Substitutions in a minibinder against a bacterial methyltransferase domain

An arginine on a beta strand, with its long hydrocarbon stem and positive tip, was the most distinctive residue of the site, which also included leucines, acidic side chains and glycine-rich loops. The target was a methyltransferase small domain-containing protein from Alphaproteobacteria.

Target sequence: MQWTTDGFLGGKLRIKQPEKGFRAGSDAVLLAASVDISEDQSLLDVGCGVGTAALCVKWREPYCNVFGLEFQSELAGAARENAVLNELDHKFEILDANIADRQQFKSLFGPNGREFLADAFDHVITNPPFYEEGKAQRSPSEIRTKAHIEGEADLEFWIRFCVARLKPKGSLTVIHRADRLDDLLAHMGEGCGSLKIIPLWPNSTTPAKRVLVQGIKTGKGPLKLLSGVVLHEMDGKPTENAEKLLRSGAPLSQIGN

Starting minibinder, 63 residues: DDEEFFFELKDDPKLSRELSLKFAKEKLGFENEKEMTDYGYNFQPFYNWFGDEFIKFLREALK

All structures and effects on binding were computed, and none was checked by experiment. Every substitution was made in the binder.

The first variant changed leucine 28 to histidine in helix 2 and aspartate 38 to glutamate in helix 3. Neither original residue had assignable contacts, because the starting design lacked a reliable pose. The pair was predicted to be neutral and was dropped. His28 hydrogen-bonded to the backbone of target Gly236, and Glu38 formed a backbone hydrogen bond with target Gly7, to no evident advantage.

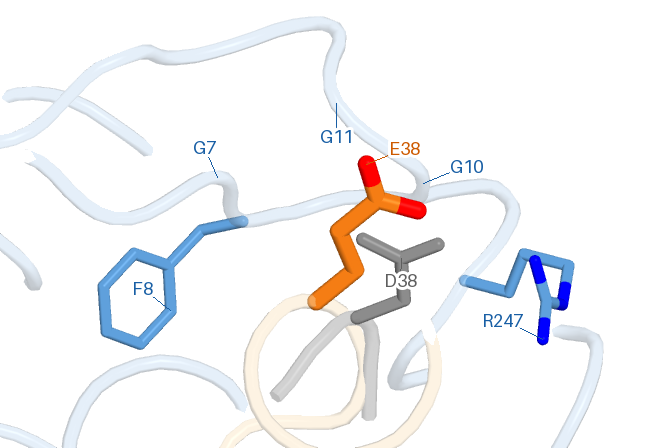
Aspartate 38 (gray) to glutamate (orange), with target Gly7, Gly10, Gly11 and Arg247 in blue. In every panel, a dashed line is a polar contact in that particular model; the text follows the consensus of the predictions, so the two can differ.

Next came asparagine 48 to aspartate in helix 4, again with no defined earlier contacts. This was predicted to be beneficial and became the best design so far. Asp48 formed a salt bridge with target Arg210, which probably outweighed repulsion from the target's nearby Asp27.

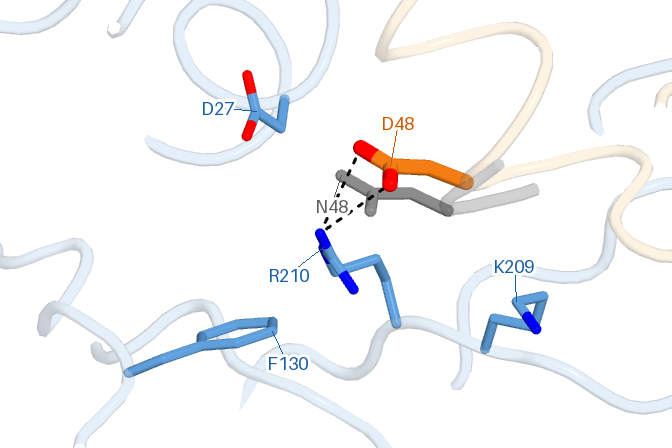
Asparagine 48 to aspartate, with target Asp27, Lys209 and Arg210.

Aspartate 38 to glycine was then paired with tryptophan 49 to tyrosine in helix 4. Asp38 had made backbone hydrogen bonds with target Leu9 and Gly10, while Trp49 had hydrogen-bonded to target Ser26 and nestled among Leu30, Leu200, Arg210, Leu231 and His232. The pair was predicted to destabilize the complex greatly. No reliable pose remained, and this variant alone could not apportion the blame.

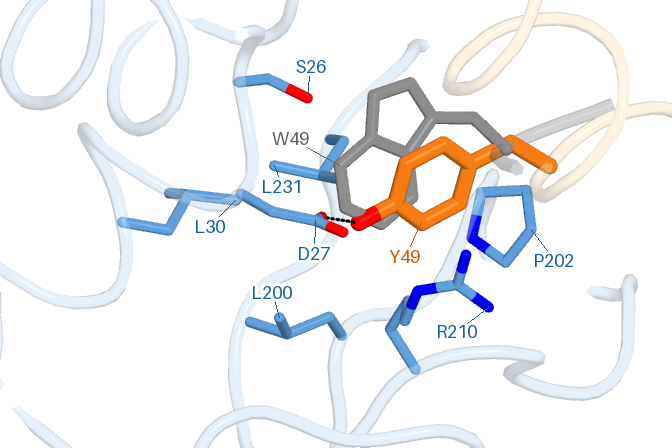
Tryptophan 49 to tyrosine, with target Ser26, Leu30, Leu200 and Leu231.

Lysine 10 to phenylalanine, in helix 1, replaced a residue that grazed target Gly21. The variant was a poorer predicted binder. The ring lay against target Gly21 and Phe22, so the contacts did not explain the decline.

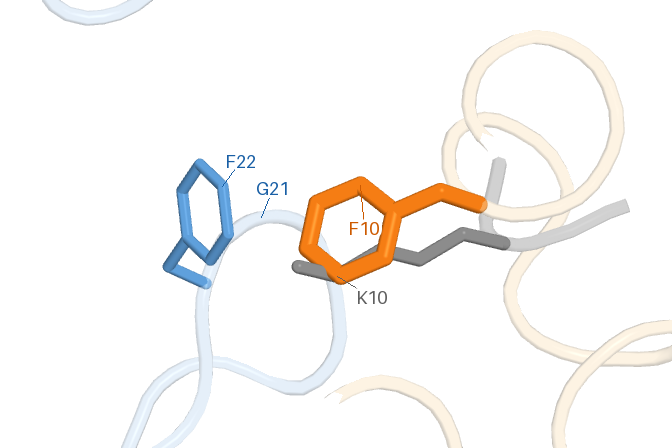
Lysine 10 to phenylalanine, with target Gly21 and Phe22.

Proline 45 to serine altered a helix 4 residue resting on target Gly25. The change was predicted to be neutral and was not kept. Serine only brushed target Ser26, suggesting that the proline ring had contributed little.

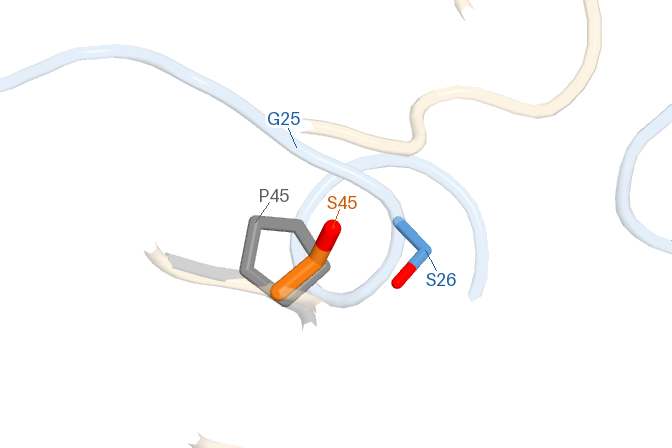
Proline 45 to serine, with target Gly25 and Ser26.

In helix 2, lysine 27 to glutamine removed a charge in faint contact with target Asp235 and Gly236. It was predicted to be deleterious, and the binder's placement became uncertain. Lost attraction to target Asp235 was one possibility, though so light a contact explained little.

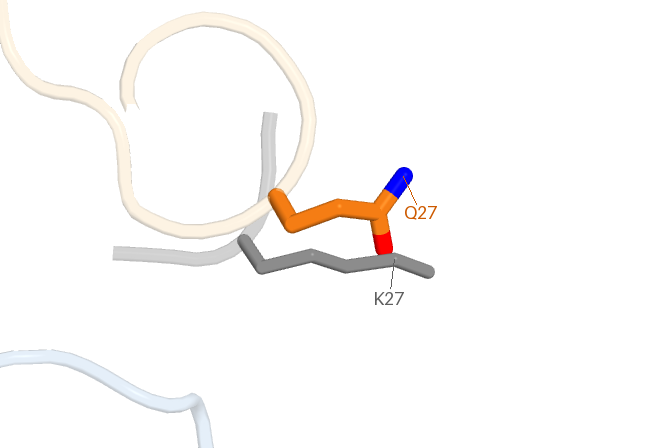
Lysine 27 to glutamine, with no target residue near enough to draw.

Glycine 40 to glutamine added a side chain where a binder loop made a backbone hydrogen bond with target Ser26. This was a far poorer predicted binder, without a dependable pose. The loop probably needed glycine's small size or flexibility to approach so closely.

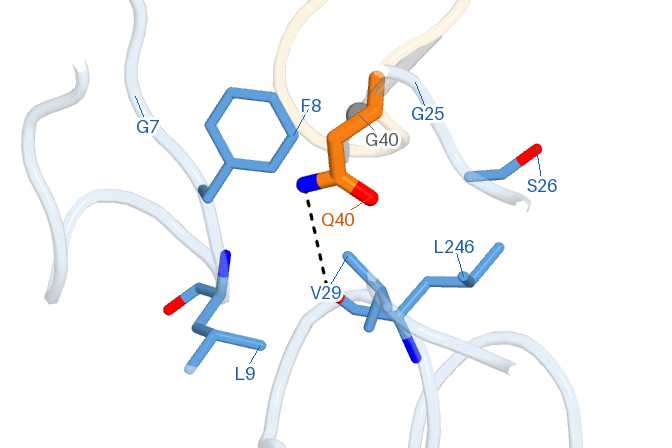
Glycine 40 to glutamine, with target Phe8, Gly25, Ser26 and Leu246.

Aspartate 48 to lysine reversed the charge paired with target Arg210. It was predicted to destabilize the complex. The pose became unreliable, consistent with a salt bridge giving way to repulsion.

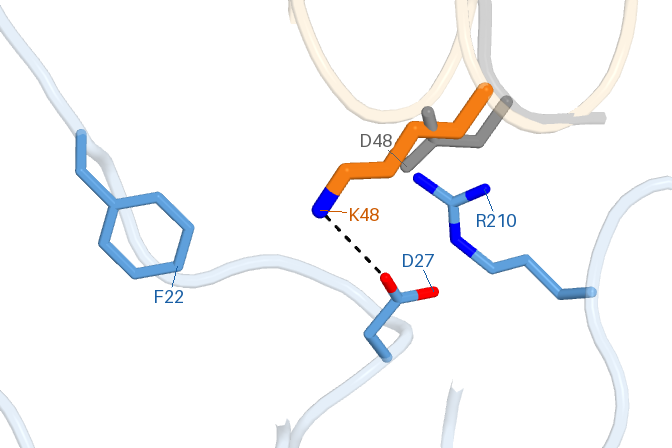
Aspartate 48 to lysine, with target Phe22, Asp27 and Arg210.

Phenylalanine 7 to aspartate changed a helix 1 residue with no persistent target contact. The substitution was predicted to be deleterious and left no clear pose. Perhaps the charge disturbed the binder's own hydrophobic packing.

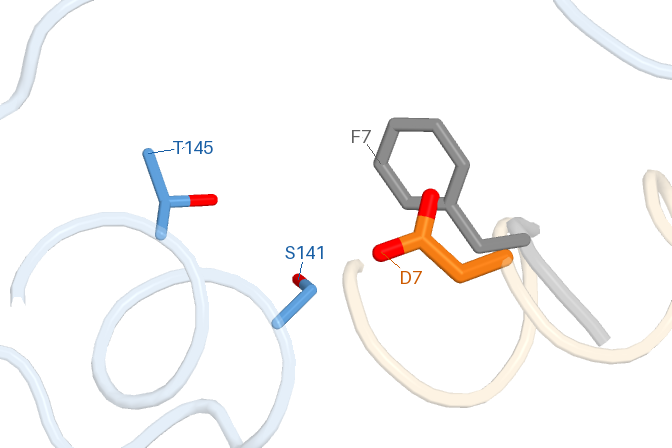
Phenylalanine 7 to aspartate, with target Ser141 and Thr145.

Another variant combined phenylalanine 7 to leucine with aspartate 38 to glycine. Of these, only Asp38 had steadily engaged the target, at Leu9 and Gly10. The pair was predicted to stabilize the complex greatly, and both were carried forward. Leu7 still made no lasting contact, but Gly38 extended its backbone hydrogen bonding to target Gly7. Binder Thr37 also bonded to that glycine, and binder Trp49 reached target Pro202. Closer backbone pairing was a plausible cause, although neither substitution was tested alone.

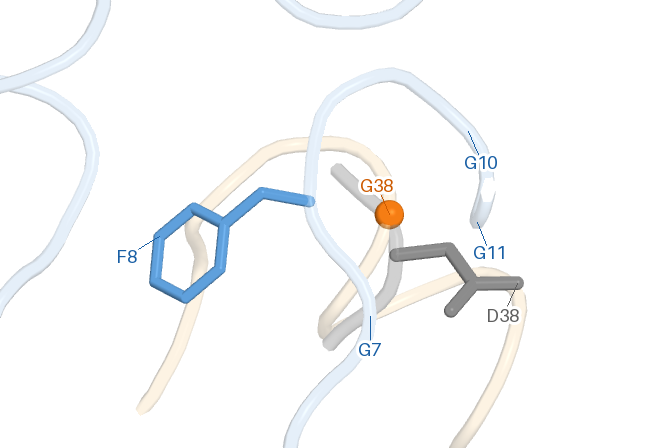
Aspartate 38 to glycine, with target Gly7, Phe8, Gly10 and Gly11.

On this background, tryptophan 49 to tyrosine was tried singly, replacing the ring held among the target's leucines, Pro202, Arg210 and His232. It was predicted to be strongly deleterious, and the binder again lacked a credible placement. Tyrosine probably could not fill the pocket as the larger indole did, which could also account for the earlier paired variant containing it.

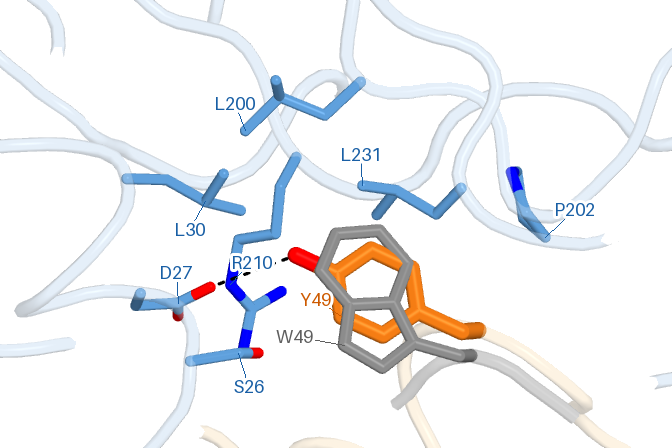
Tryptophan 49 to tyrosine, with target Leu30, Leu200, Pro202 and Arg210.

Proline 13 to valine in helix 2 came together with phenylalanine 30 to glutamate in a loop. Pro13 had leaned on target Glu19 and Lys20, and Phe30 on target Pro238. The result was a much poorer predicted binder with no settled pose. Losing either proline's rigidity or phenylalanine's nonpolar contact could have been responsible.

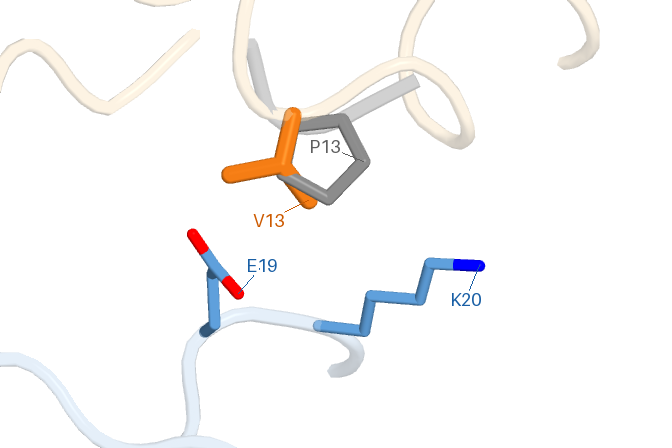
Proline 13 to valine, overlaid on the earlier design's pose, with target Glu19 and Lys20.

Proline 45 to threonine revisited a residue that by now only skimmed target Gly25 and Ser26. It was predicted to be highly beneficial and became the best design so far. Thr45 sat against target Gly25, and binder Trp49 gained contact with target Lys209, although binder Thr37 and Tyr39 lost hydrogen bonds. Since serine had been neutral in an earlier background, threonine's branched shape probably mattered more than its hydroxyl or the removal of proline.

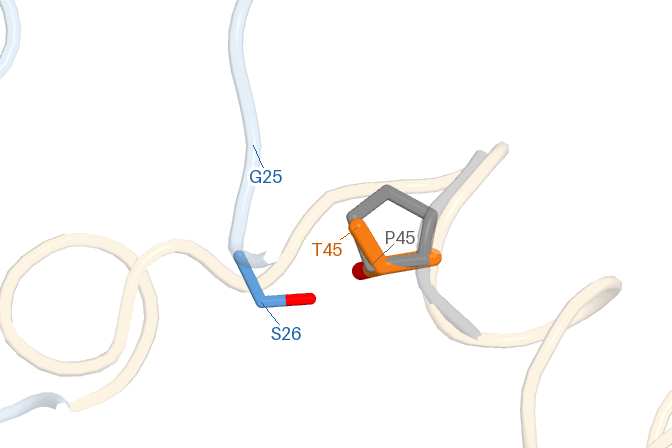
Proline 45 to threonine, with target Gly25 and Ser26.

Glycine 38 to glutamate restored a side chain where the binder's backbone paired with target Gly7, Leu9 and Gly10. This was predicted to destabilize the complex severely. Glu38 gained a salt bridge with target Arg247 but kept backbone hydrogen bonding only with Gly10. Close backbone pairing apparently counted for more than the added charge pair.

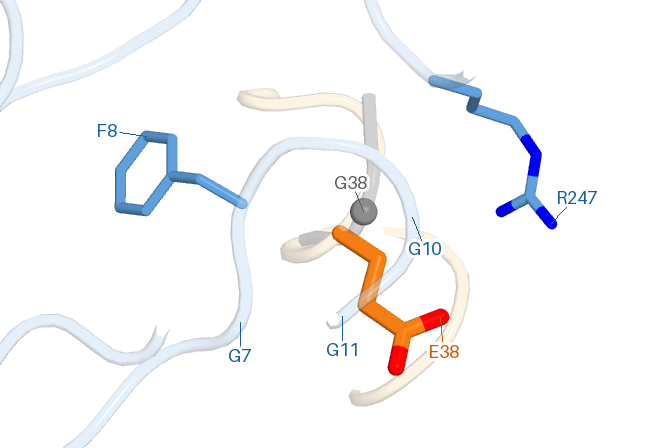
Glycine 38 to glutamate, with target Gly7, Gly10 and Arg247.

Tryptophan 49 to histidine changed the ring occupying the target's leucine-lined pocket. It was predicted to be deleterious. His49 hydrogen-bonded to target Asp27 but packed only against Leu200 and Arg210, and binder Asp48 lost its salt bridge. Like tyrosine, histidine seemed too small and polar for this pocket.

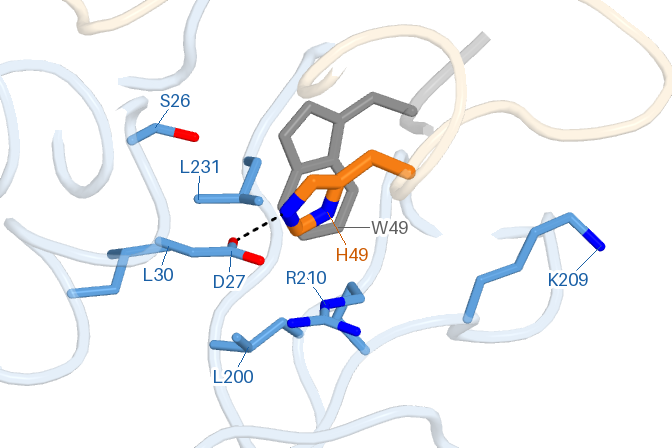
Tryptophan 49 to histidine, with target Asp27, Leu200 and Arg210.

Tyrosine 39 to tryptophan enlarged a helix 3 ring lying against target Pro238, Glu243, Leu246 and Arg247. It was predicted to be neutral, so tyrosine stayed. Trp39 traded target Leu246 for Ala242, suggesting that this surface accommodated either aromatic ring.

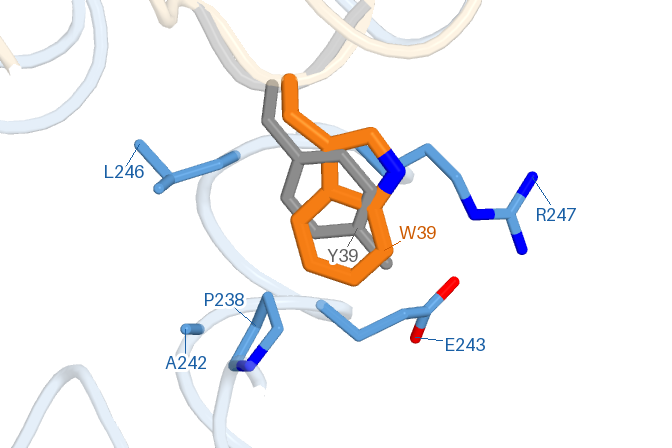
Tyrosine 39 to tryptophan, with target Pro238, Ala242, Glu243, Leu246 and Arg247.

Lysine 27 to arginine and leucine 28 to phenylalanine altered neighbors that lightly touched the target loop from Asp235 to Pro238. The variant was a poorer predicted binder. Arg27 hydrogen-bonded to the backbone of target Asp235, and Phe28 met target His232 and Gly236. These gains did not explain the result, which could not be assigned to either substitution.

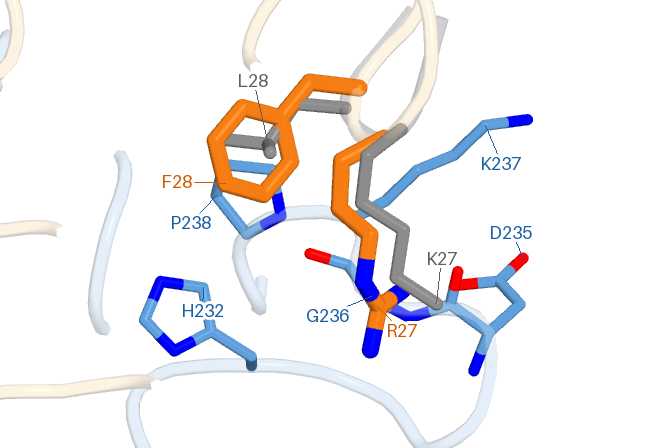
Lysine 27 to arginine and leucine 28 to phenylalanine, with target His232, Asp235 and Gly236.

The best design overall carried phenylalanine 7 to leucine, aspartate 38 to glycine, proline 45 to threonine and asparagine 48 to aspartate. It was a far better predicted binder than the start, with a confidently modeled interface.

Final sequence: DDEEFFLELKDDPKLSRELSLKFAKEKLGFENEKEMTGYGYNFQTFYDWFGDEFIKFLREALK

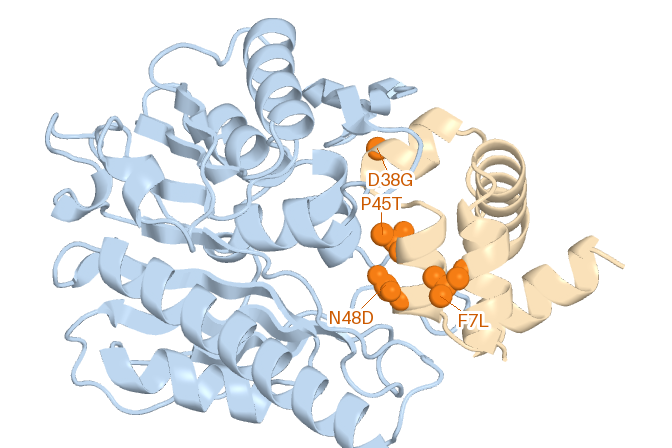
The final complex, with the target in pale blue, the binder in pale orange and the side chains that differ from the start as orange spheres.

The predictions favored a binder anchored by tryptophan at position 49 among target Leu30, Leu200 and Leu231, with aspartate at 48 facing target Arg210 and threonine at 45 against target Gly25. They favored glycine at binder positions 38 and 40, where backbone met backbone, accepted tyrosine or tryptophan at 39, and preferred a nonpolar residue at 7. They also supported keeping binder Lys10, Lys27 and the jointly tested Pro13 and Phe30. They disfavored smaller rings at 49, positive charge at 48 and long side chains in place of either glycine, even when one offered a new salt bridge.